# Reshaping a minibinder against PtsN

The binder covered a patch of helices, loops and strand edges where nonpolar side chains lay among arginines. That patch belonged to the PTS IIA-like nitrogen-regulatory protein PtsN from Rhodobacterales.

Target sequence: MELLDIIGSDAVMTGLKVGSKKRLLQEMASFAAGRDPLVPASQCLDALQERESLGPTGMGGGVAIPHARLSQLDRVVGYFARLEKPVDFEAVDGLPVDLVFMLLAPQEAGAEHLRALARVSRTLRDAQICDKLRSTGDASALYAILTEPAASRAA

Starting sequence of the 91-residue binder: SLIELLEQYVEILYWFKEILGDELLDVYQEAKKNGEDEKFLEKAKEIFKKAAKELIDEGKYKEAKYLIIFYKEAEKKVKEAMEKEKKEKNQ

Computed backbone of the complex, before any changes:
């Protein structure tokens, strides 16, 4: 599974202005709902908040991967935002978050959901990739960096 | 839900110890196939101990501490959810 299979070129934004974790989740849910009729904004937000209540999805290094299951989806889909200003997300390392990859999956996705999370984590755990994501100016460049095949980056 | 609670174990390992995340995913898939959530918890305990030790050996003490705390808190929630499901089934 590659990130090309998860995130579309229209699912990336930069310059997102939010002041809190709650606002961040609201904006990410609205972003997805505006692009996919299978993602109702209020249901998406509720699912993200429910998942977050089990344990924070701020993984460290300025990265959060909020994720949730939605009953209307028929495949795993991702949405990415770079924040204009980092936001407290209760991350593992205590640092604020500026890179957000939201992952939405079908209710009955099983291992596909977890494999998608693993693939996203591999990319966003990479400090060189995060440096590129933070230094580029537009959404098309962000998408190109995110969807670069792992084999082309192999050391 | 109990499913989401069990999935958290796999999710957190993929961030810190990807190879152990792959190992736990295989255990999770087998456990769900066979309805063996308690067996998953036993294997998860072993794998989390290994992950924490590896992080300590790498000098990543904050991360190791987080995994240990995460495991203990997640285990409590999972056991409560399992007991709730048993009670509802028996009613």
């Amino acid at each position: 599974m590659e990130l090309l299979d998860i995130i579309g070129s229209d699912a990336v934004m930069t310059g997102l202005k939010v002041g809190s974790k709650k606002r961040l989740l609201q904006e990410m849910a609205s972003f997805a709902a505006g692009r996919d009729p299978l993602v109702p904004a209020s249901q998406c937000l509720d699912a993200l908040q429910e998942r977050e209540s089990l344990g924070p999805t701020g993984m460290g290094g300025g990265v959060a991967i909020p994720h949730a299951r939605l009953s209307q989806l028929d495949r795993v889909v991702g949405y990415f935002a770079r924040l204009e200003k980092p936001v407290d997300f209760e991350a593992v390392d205590g640092l604020p978050v500026d890179l957000v990859f939201m992952l939405l999956a079908p209710q009955e996705a099983g291992a596909e959901h977890l494999r998608a999370l693993a693939r996203v984590s591999r990319t966003l755990r990479d400090a060189q990739i995060c440096d590129k994501l933070r230094s580029t100016g537009d959404a098309s460049a962000l998408y190109a960096i995110l969807t670069e095949p792992a084999a082309s980056r192999a050391a | 839900s109990l499913i989401e609670l069990l999935e958290q174990y796999v999710e957190i390992l993929y961030w810190f110890k990807e190879i152990l995340g792959d190992e736990l995913l295989d255990v999770y898939q087998e456990a769900k196939k066979n309805g063996e959530d308690e067996k998953f918890l036993e294997k998860a305990k072993e794998i989390f101990k290994k992950a924490a030790k590896e992080l300590i050996d790498e000098g990543k003490y904050k991360e190791a501490k987080y995994l240990i705390i995460f495991y203990k808190e997640a285990e409590k929630k999972v056991k409560e959810a399992m007991e709730k499901e048993k009670k509802e089934k028996n009613q």

Every structure and every verdict on binding here was computed, not measured. Each step applied a set of replacements to the working design, the best so far, and was compared with it.

## Step 1: E to Q at position 7, E to R at 18, K to Q at 62

In the binder's first helix, E7 formed a salt bridge with target R69, and E18 with target R122 and R125. Binder K62 had no steady contact. Predicted binding was sharply reduced, so the starting design stayed. The binder adopted a different pose, with R18 against target P56, A91 and V92. Losing both acids probably removed its anchors to the arginines.

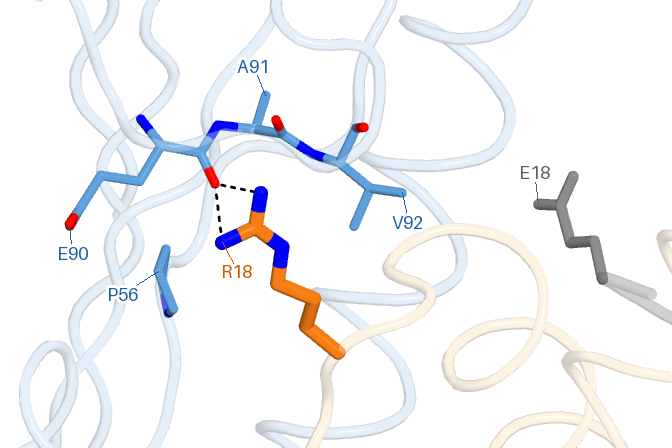
E to R at position 18 near target P56, A91 and V92, with the old binder overlaid on the new pose (old side chain gray, new orange, target blue). Only one of the repeated predictions is pictured each time, with dashes for its possible hydrogen bonds; the text counts only contacts that most of the models share.

## Step 2: W to M at position 15, L to Y at 25

Binder W15 lay among target M59, I65, S121 and their neighbors, while L25, in the second helix, touched target L114 and R115. The pair was predicted to improve binding and was kept. The pose shifted: M15 met target L117 and S121, and Y25 covered A111 and L114. Flexible methionine may have let the helix settle better, though neither replacement was tested alone.

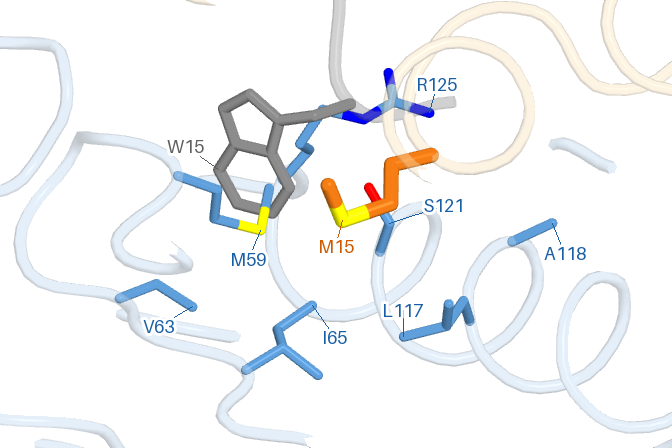
W to M at position 15, with target M59, I65, L117 and S121.

## Step 3: E to D at positions 4 and 18, E to K at 11, F to D at 70

Binder E4 touched target L54, E11 bonded to R51 and H67, and E18 paired with R115 and R122. In the fourth helix, F70 rested on target P56, M59 and V92. The variant ranked far worse and was dropped, having no reliable pose. Lysine facing an arginine and aspartate facing nonpolar residues were both plausible causes.

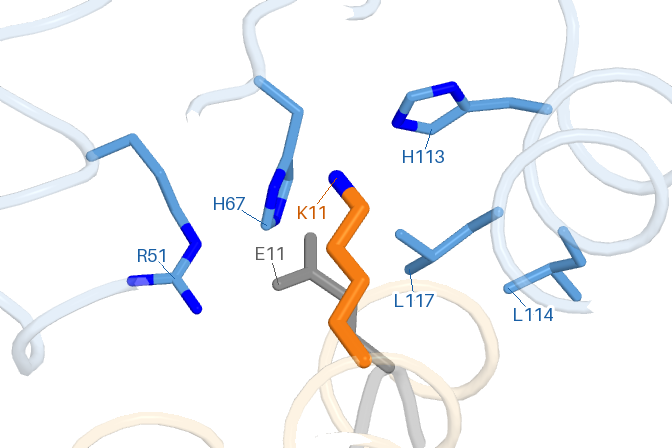
E to K at position 11, with target R51, H67 and H113.

## Step 4: E to I at position 4, L to Q at 5, E to D at 18, D to E at 22

Binder E4 and L5 leaned on target L54. E18 and the loop residue D22 both paired with target R115, and E18 also with R122. Predicted binding was essentially unchanged, and the working design stood. I4, Q5 and E22 only grazed the target, but D18 still reached target R122, suggesting that a shorter acid could serve there.

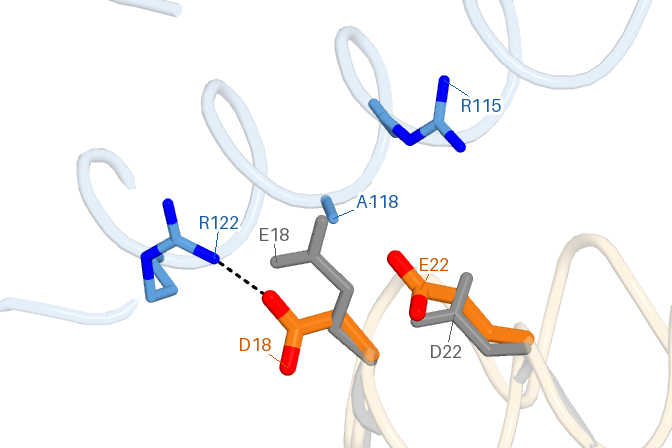
E to D at position 18 and D to E at 22, with target R115 and R122.

## Step 5: E to K at position 7, I to V at 69

Binder E7 paired with target R69, and binder I69 touched target V92. These replacements were predicted to impair binding severely and were discarded. K7 put a positive charge beside the arginine, probably turning attraction into repulsion, and the shorter V69 lost its contact.

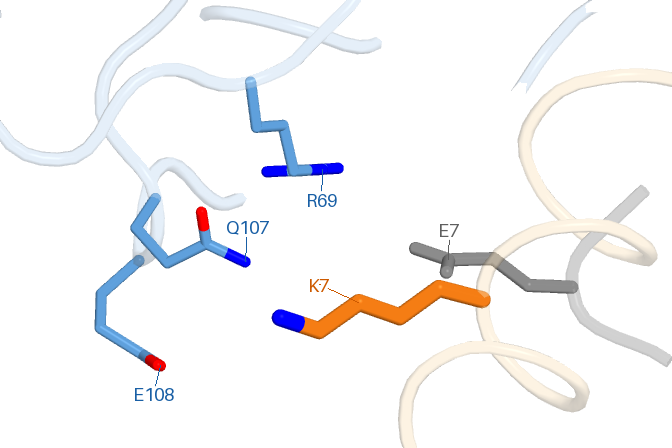
E to K at position 7, with target R69.

## Step 6: Y to M at position 14, F to H at 70

Binder Y14 lay against target L114 and R115, and F70 against P56, M59 and V92. This variant was predicted to bind much more weakly and was set aside. M14 touched target L114 and A118, while H70 retained only V92. Thinner packing in this pose may have been responsible.

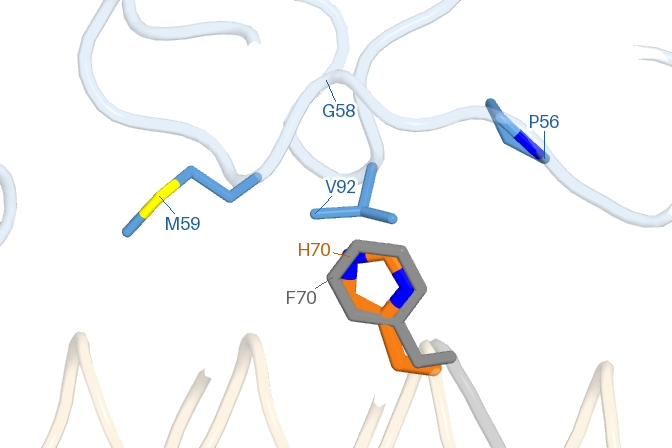
F to H at position 70, with target P56, M59 and V92.

## Step 7: M to W at position 15, Y to L at 25, F to K at 70

Binder M15 touched target L117 and S121, Y25 covered A111 and L114, and F70 sat on its nonpolar patch. Predicted binding fell steeply, no dependable pose emerged, and nothing was kept. Two replacements restored starting residues, presumably undoing the earlier gain, and the third brought a charge to a greasy surface.

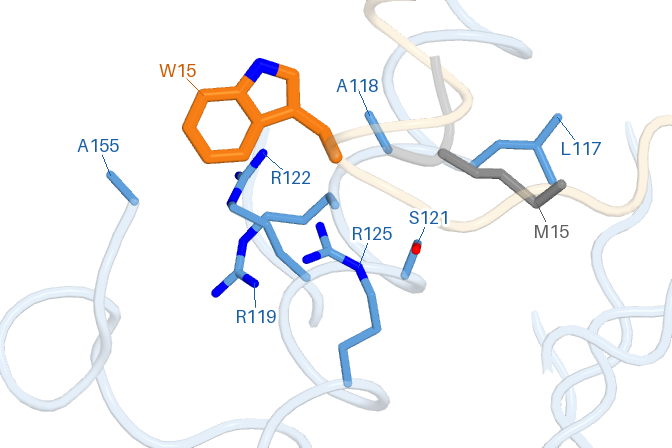
M to W at position 15, overlaid on the earlier pose, with target L117, S121 and R125.

## Step 8: E to A at position 4, L to H at 5, Q to N at 8, F to Y at 16

Binder E4 and L5 touched target L54, Q8 hydrogen-bonded to its backbone, and F16 brushed target M59 and R125. The set was predicted to boost binding and became the working design. A4 and H5 still touched target L54, N8 kept the backbone bond and added one to R51, and Y16 rested on R125. Those added contacts may explain the shared gain.

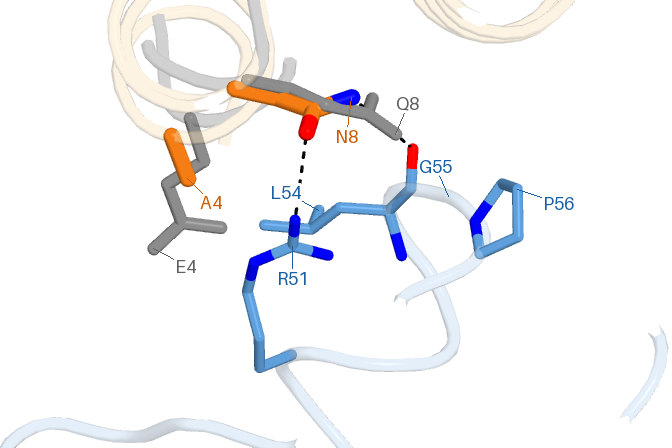
Q to N at position 8 and E to A at 4, with target R51 and L54.

## Step 9: E to N at position 7, N to Q at 8, V to Y at 10

Binder E7 paired with target R69, N8 bonded to R51 and L54, and V10 touched L114. The result ranked far worse, lacked a credible pose and was abandoned. The lost charge or crowding by tyrosine could have been responsible.

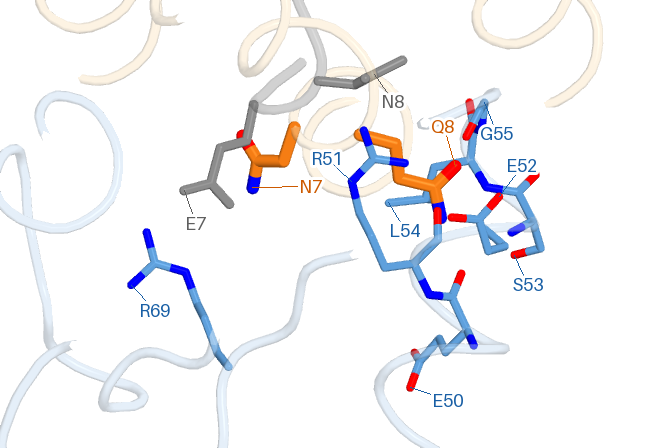
N to Q at position 8 and E to N at 7, overlaid on the earlier pose, with target R51, L54 and R69.

## Step 10: E to A at position 7, E to R at 18, Y to W at 25, F to V at 70

Binder E7 and E18 held target arginines, Y25 covered target G110, A111 and L114, and F70 spanned P56, M59 and V92. The changes were predicted to diminish binding greatly and were not retained. W25 packed much as tyrosine had, but A7 and R18 made no salt bridges and V70 reached only target V92. Both charge pairing and packing apparently suffered.

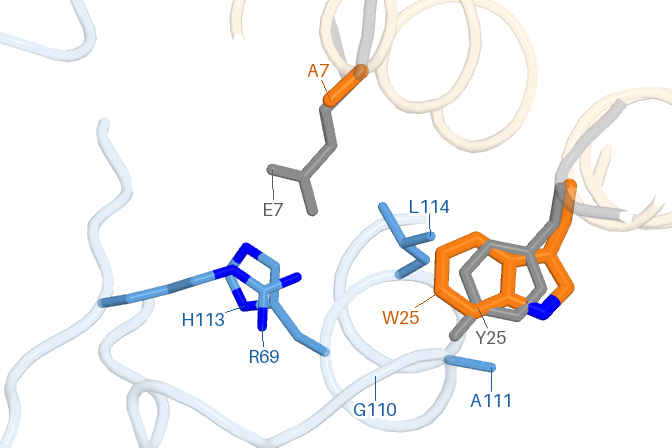
Y to W at position 25 and E to A at 7, with target R69, A111 and L114.

## Step 11: E to W at position 18, Y to I at 25

Binder E18 bridged target R115 and R122, and Y25 hydrogen-bonded to the backbone of target A111. Predicted binding was heavily reduced, and the pair was rejected. The pose was too uncertain to read, but neither new side chain could plausibly have reproduced those polar interactions.

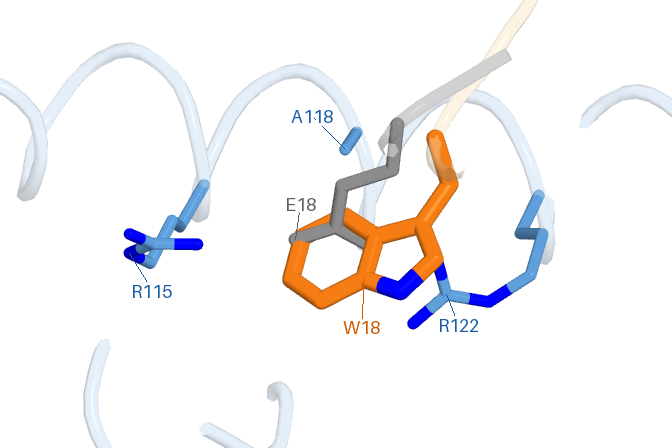
E to W at position 18, overlaid on the earlier pose, with target R115 and R122.

## Step 12: Y to F at position 16, E to N at 18, F to M at 70, E to P at 73

Binder Y16 touched target R125, E18 held its two arginines, F70 covered its patch, and E73 skimmed target P56. The variant was predicted to bind more weakly and was left behind. F16 kept its contact, M70 and P73 missed target P56, and N18 hydrogen-bonded to R125. That neutral bond probably could not replace salt bridges, and proline may have strained the helix.

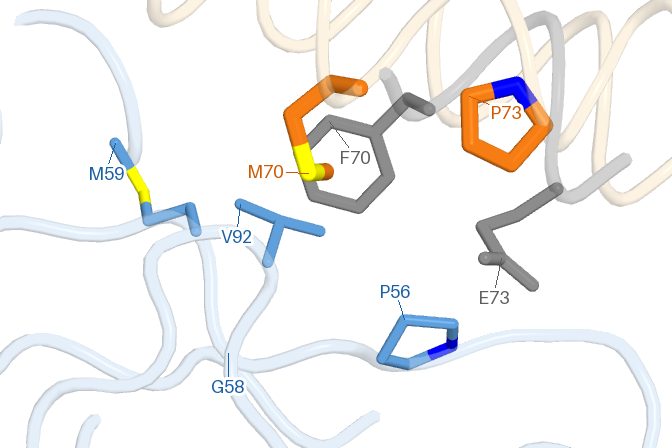
F to M at position 70 and E to P at 73, with target P56, M59 and V92.

## Step 13: E to N at position 11, M to Y at 15

Binder E11 bonded to target R51 and H67, and M15 sat against S121. The pair was predicted to impair binding badly and was dropped. No trustworthy pose was found, perhaps because a central salt bridge vanished as a rigid ring arrived nearby.

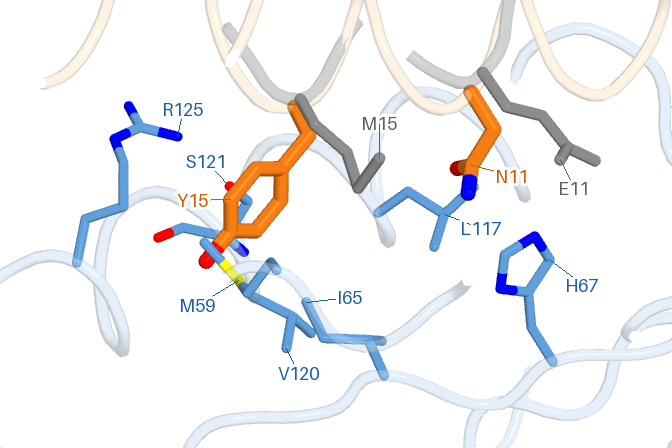
M to Y at position 15 and E to N at 11, overlaid on the earlier pose, with target M59, H67 and S121.

## Step 14: Y to M at position 14, Y to N at 66, F to H at 70

Binder Y14 touched target L114, R115 and A118, Y66 touched V92 and bonded to D93, and F70 lay on P56, M59 and V92. Predicted binding was improved, and all three were carried forward. M14 kept target L114 and N66 kept V92, while H70 packed on M59 and V92 and hydrogen-bonded to the P56 backbone. Two of these replacements had fared poorly in step 6, so N66, the step 8 changes or both probably let them fit differently.

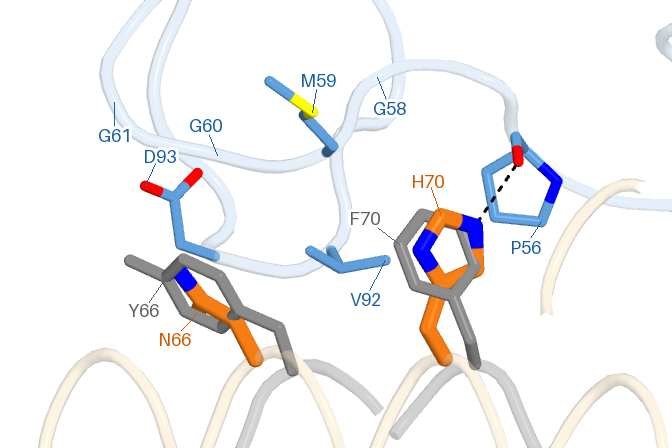
F to H at position 70 and Y to N at 66, with target P56, M59, V92 and D93.

## Step 15: H to V at position 5, N to E at 8, K to W at 17, N to L at 66

Binder H5 grazed target L54, N8 bonded to R51, K17 touched A118, and N66 touched V92. The variant ranked far worse and was discarded. With no convincing pose, contacts could not identify the cause.

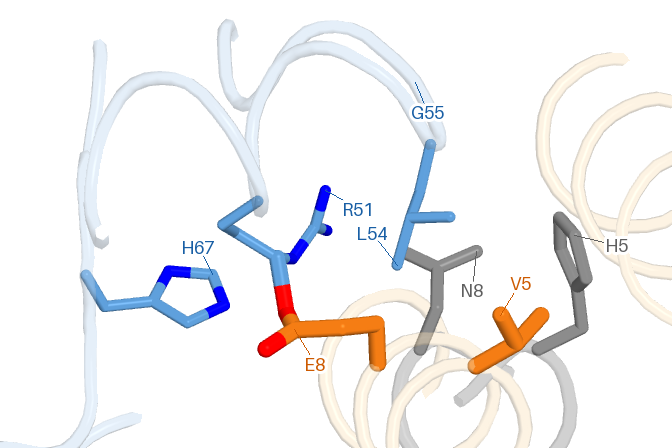
N to E at position 8 and H to V at 5, with target R51 and L54.

## Step 16: E to Y at position 7, I to T at 12, E to L at 18

Binder E7 only brushed target R69, as I12 did R51 and P56, while E18 paired with R125. Predicted binding dropped sharply, leaving the working design in place. The pose was unresolved, probably in part because two acids were removed from an arginine-rich face.

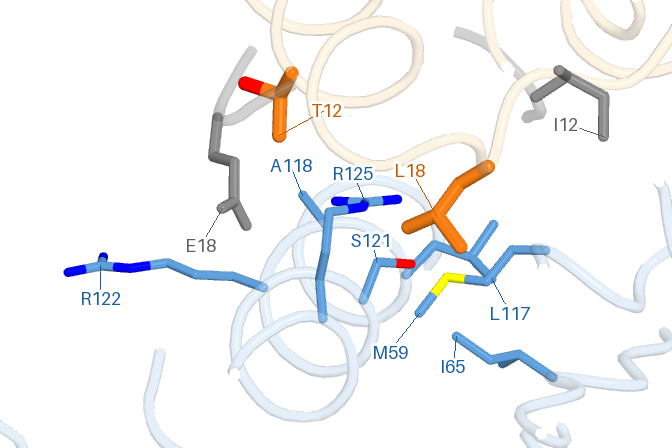
E to L at position 18 and I to T at 12, overlaid on the earlier pose, with target M59, R122 and R125.

## The final design

The best design came from step 14 and combined the replacements of steps 2, 8 and 14. It ranked far better than the start, with a confidently predicted interface.

Final sequence: SLIAHLENYVEILMMYKEILGDELYDVYQEAKKNGEDEKFLEKAKEIFKKAAKELIDEGKYKEAKNLIIHYKEAEKKVKEAMEKEKKEKNQ

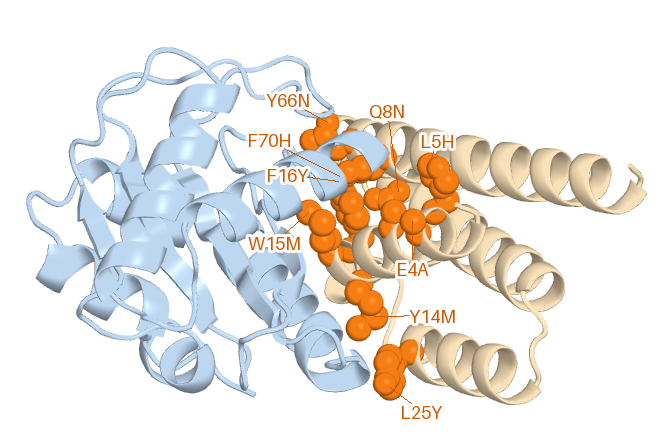
The final complex, with the target pale blue, the binder pale orange and side chains that differ from the start as orange spheres.

## What this target wants

The predictions favored acids along the binder's first helix: E11 facing target R51 and H67, E18 facing R122 and R125, and E7 near R69, although that last contact ended up slight. Every variant that neutralized or reversed one of these charges ranked worse, always alongside other replacements.

They also favored nonpolar packing, with binder V10, M14, Y25 and Y28 around target L114, and flexible M15 against M59, I65 and L117. Small, polar N8 suited target R51. On the fourth helix, N66, I69 and H70 covered target V92, with histidine offering both a ring and a hydrogen bond, though only in the right context.

The models argued against positive charges facing the arginines, a charge or a small side chain at position 70, and bulky rings at positions 15 and 18.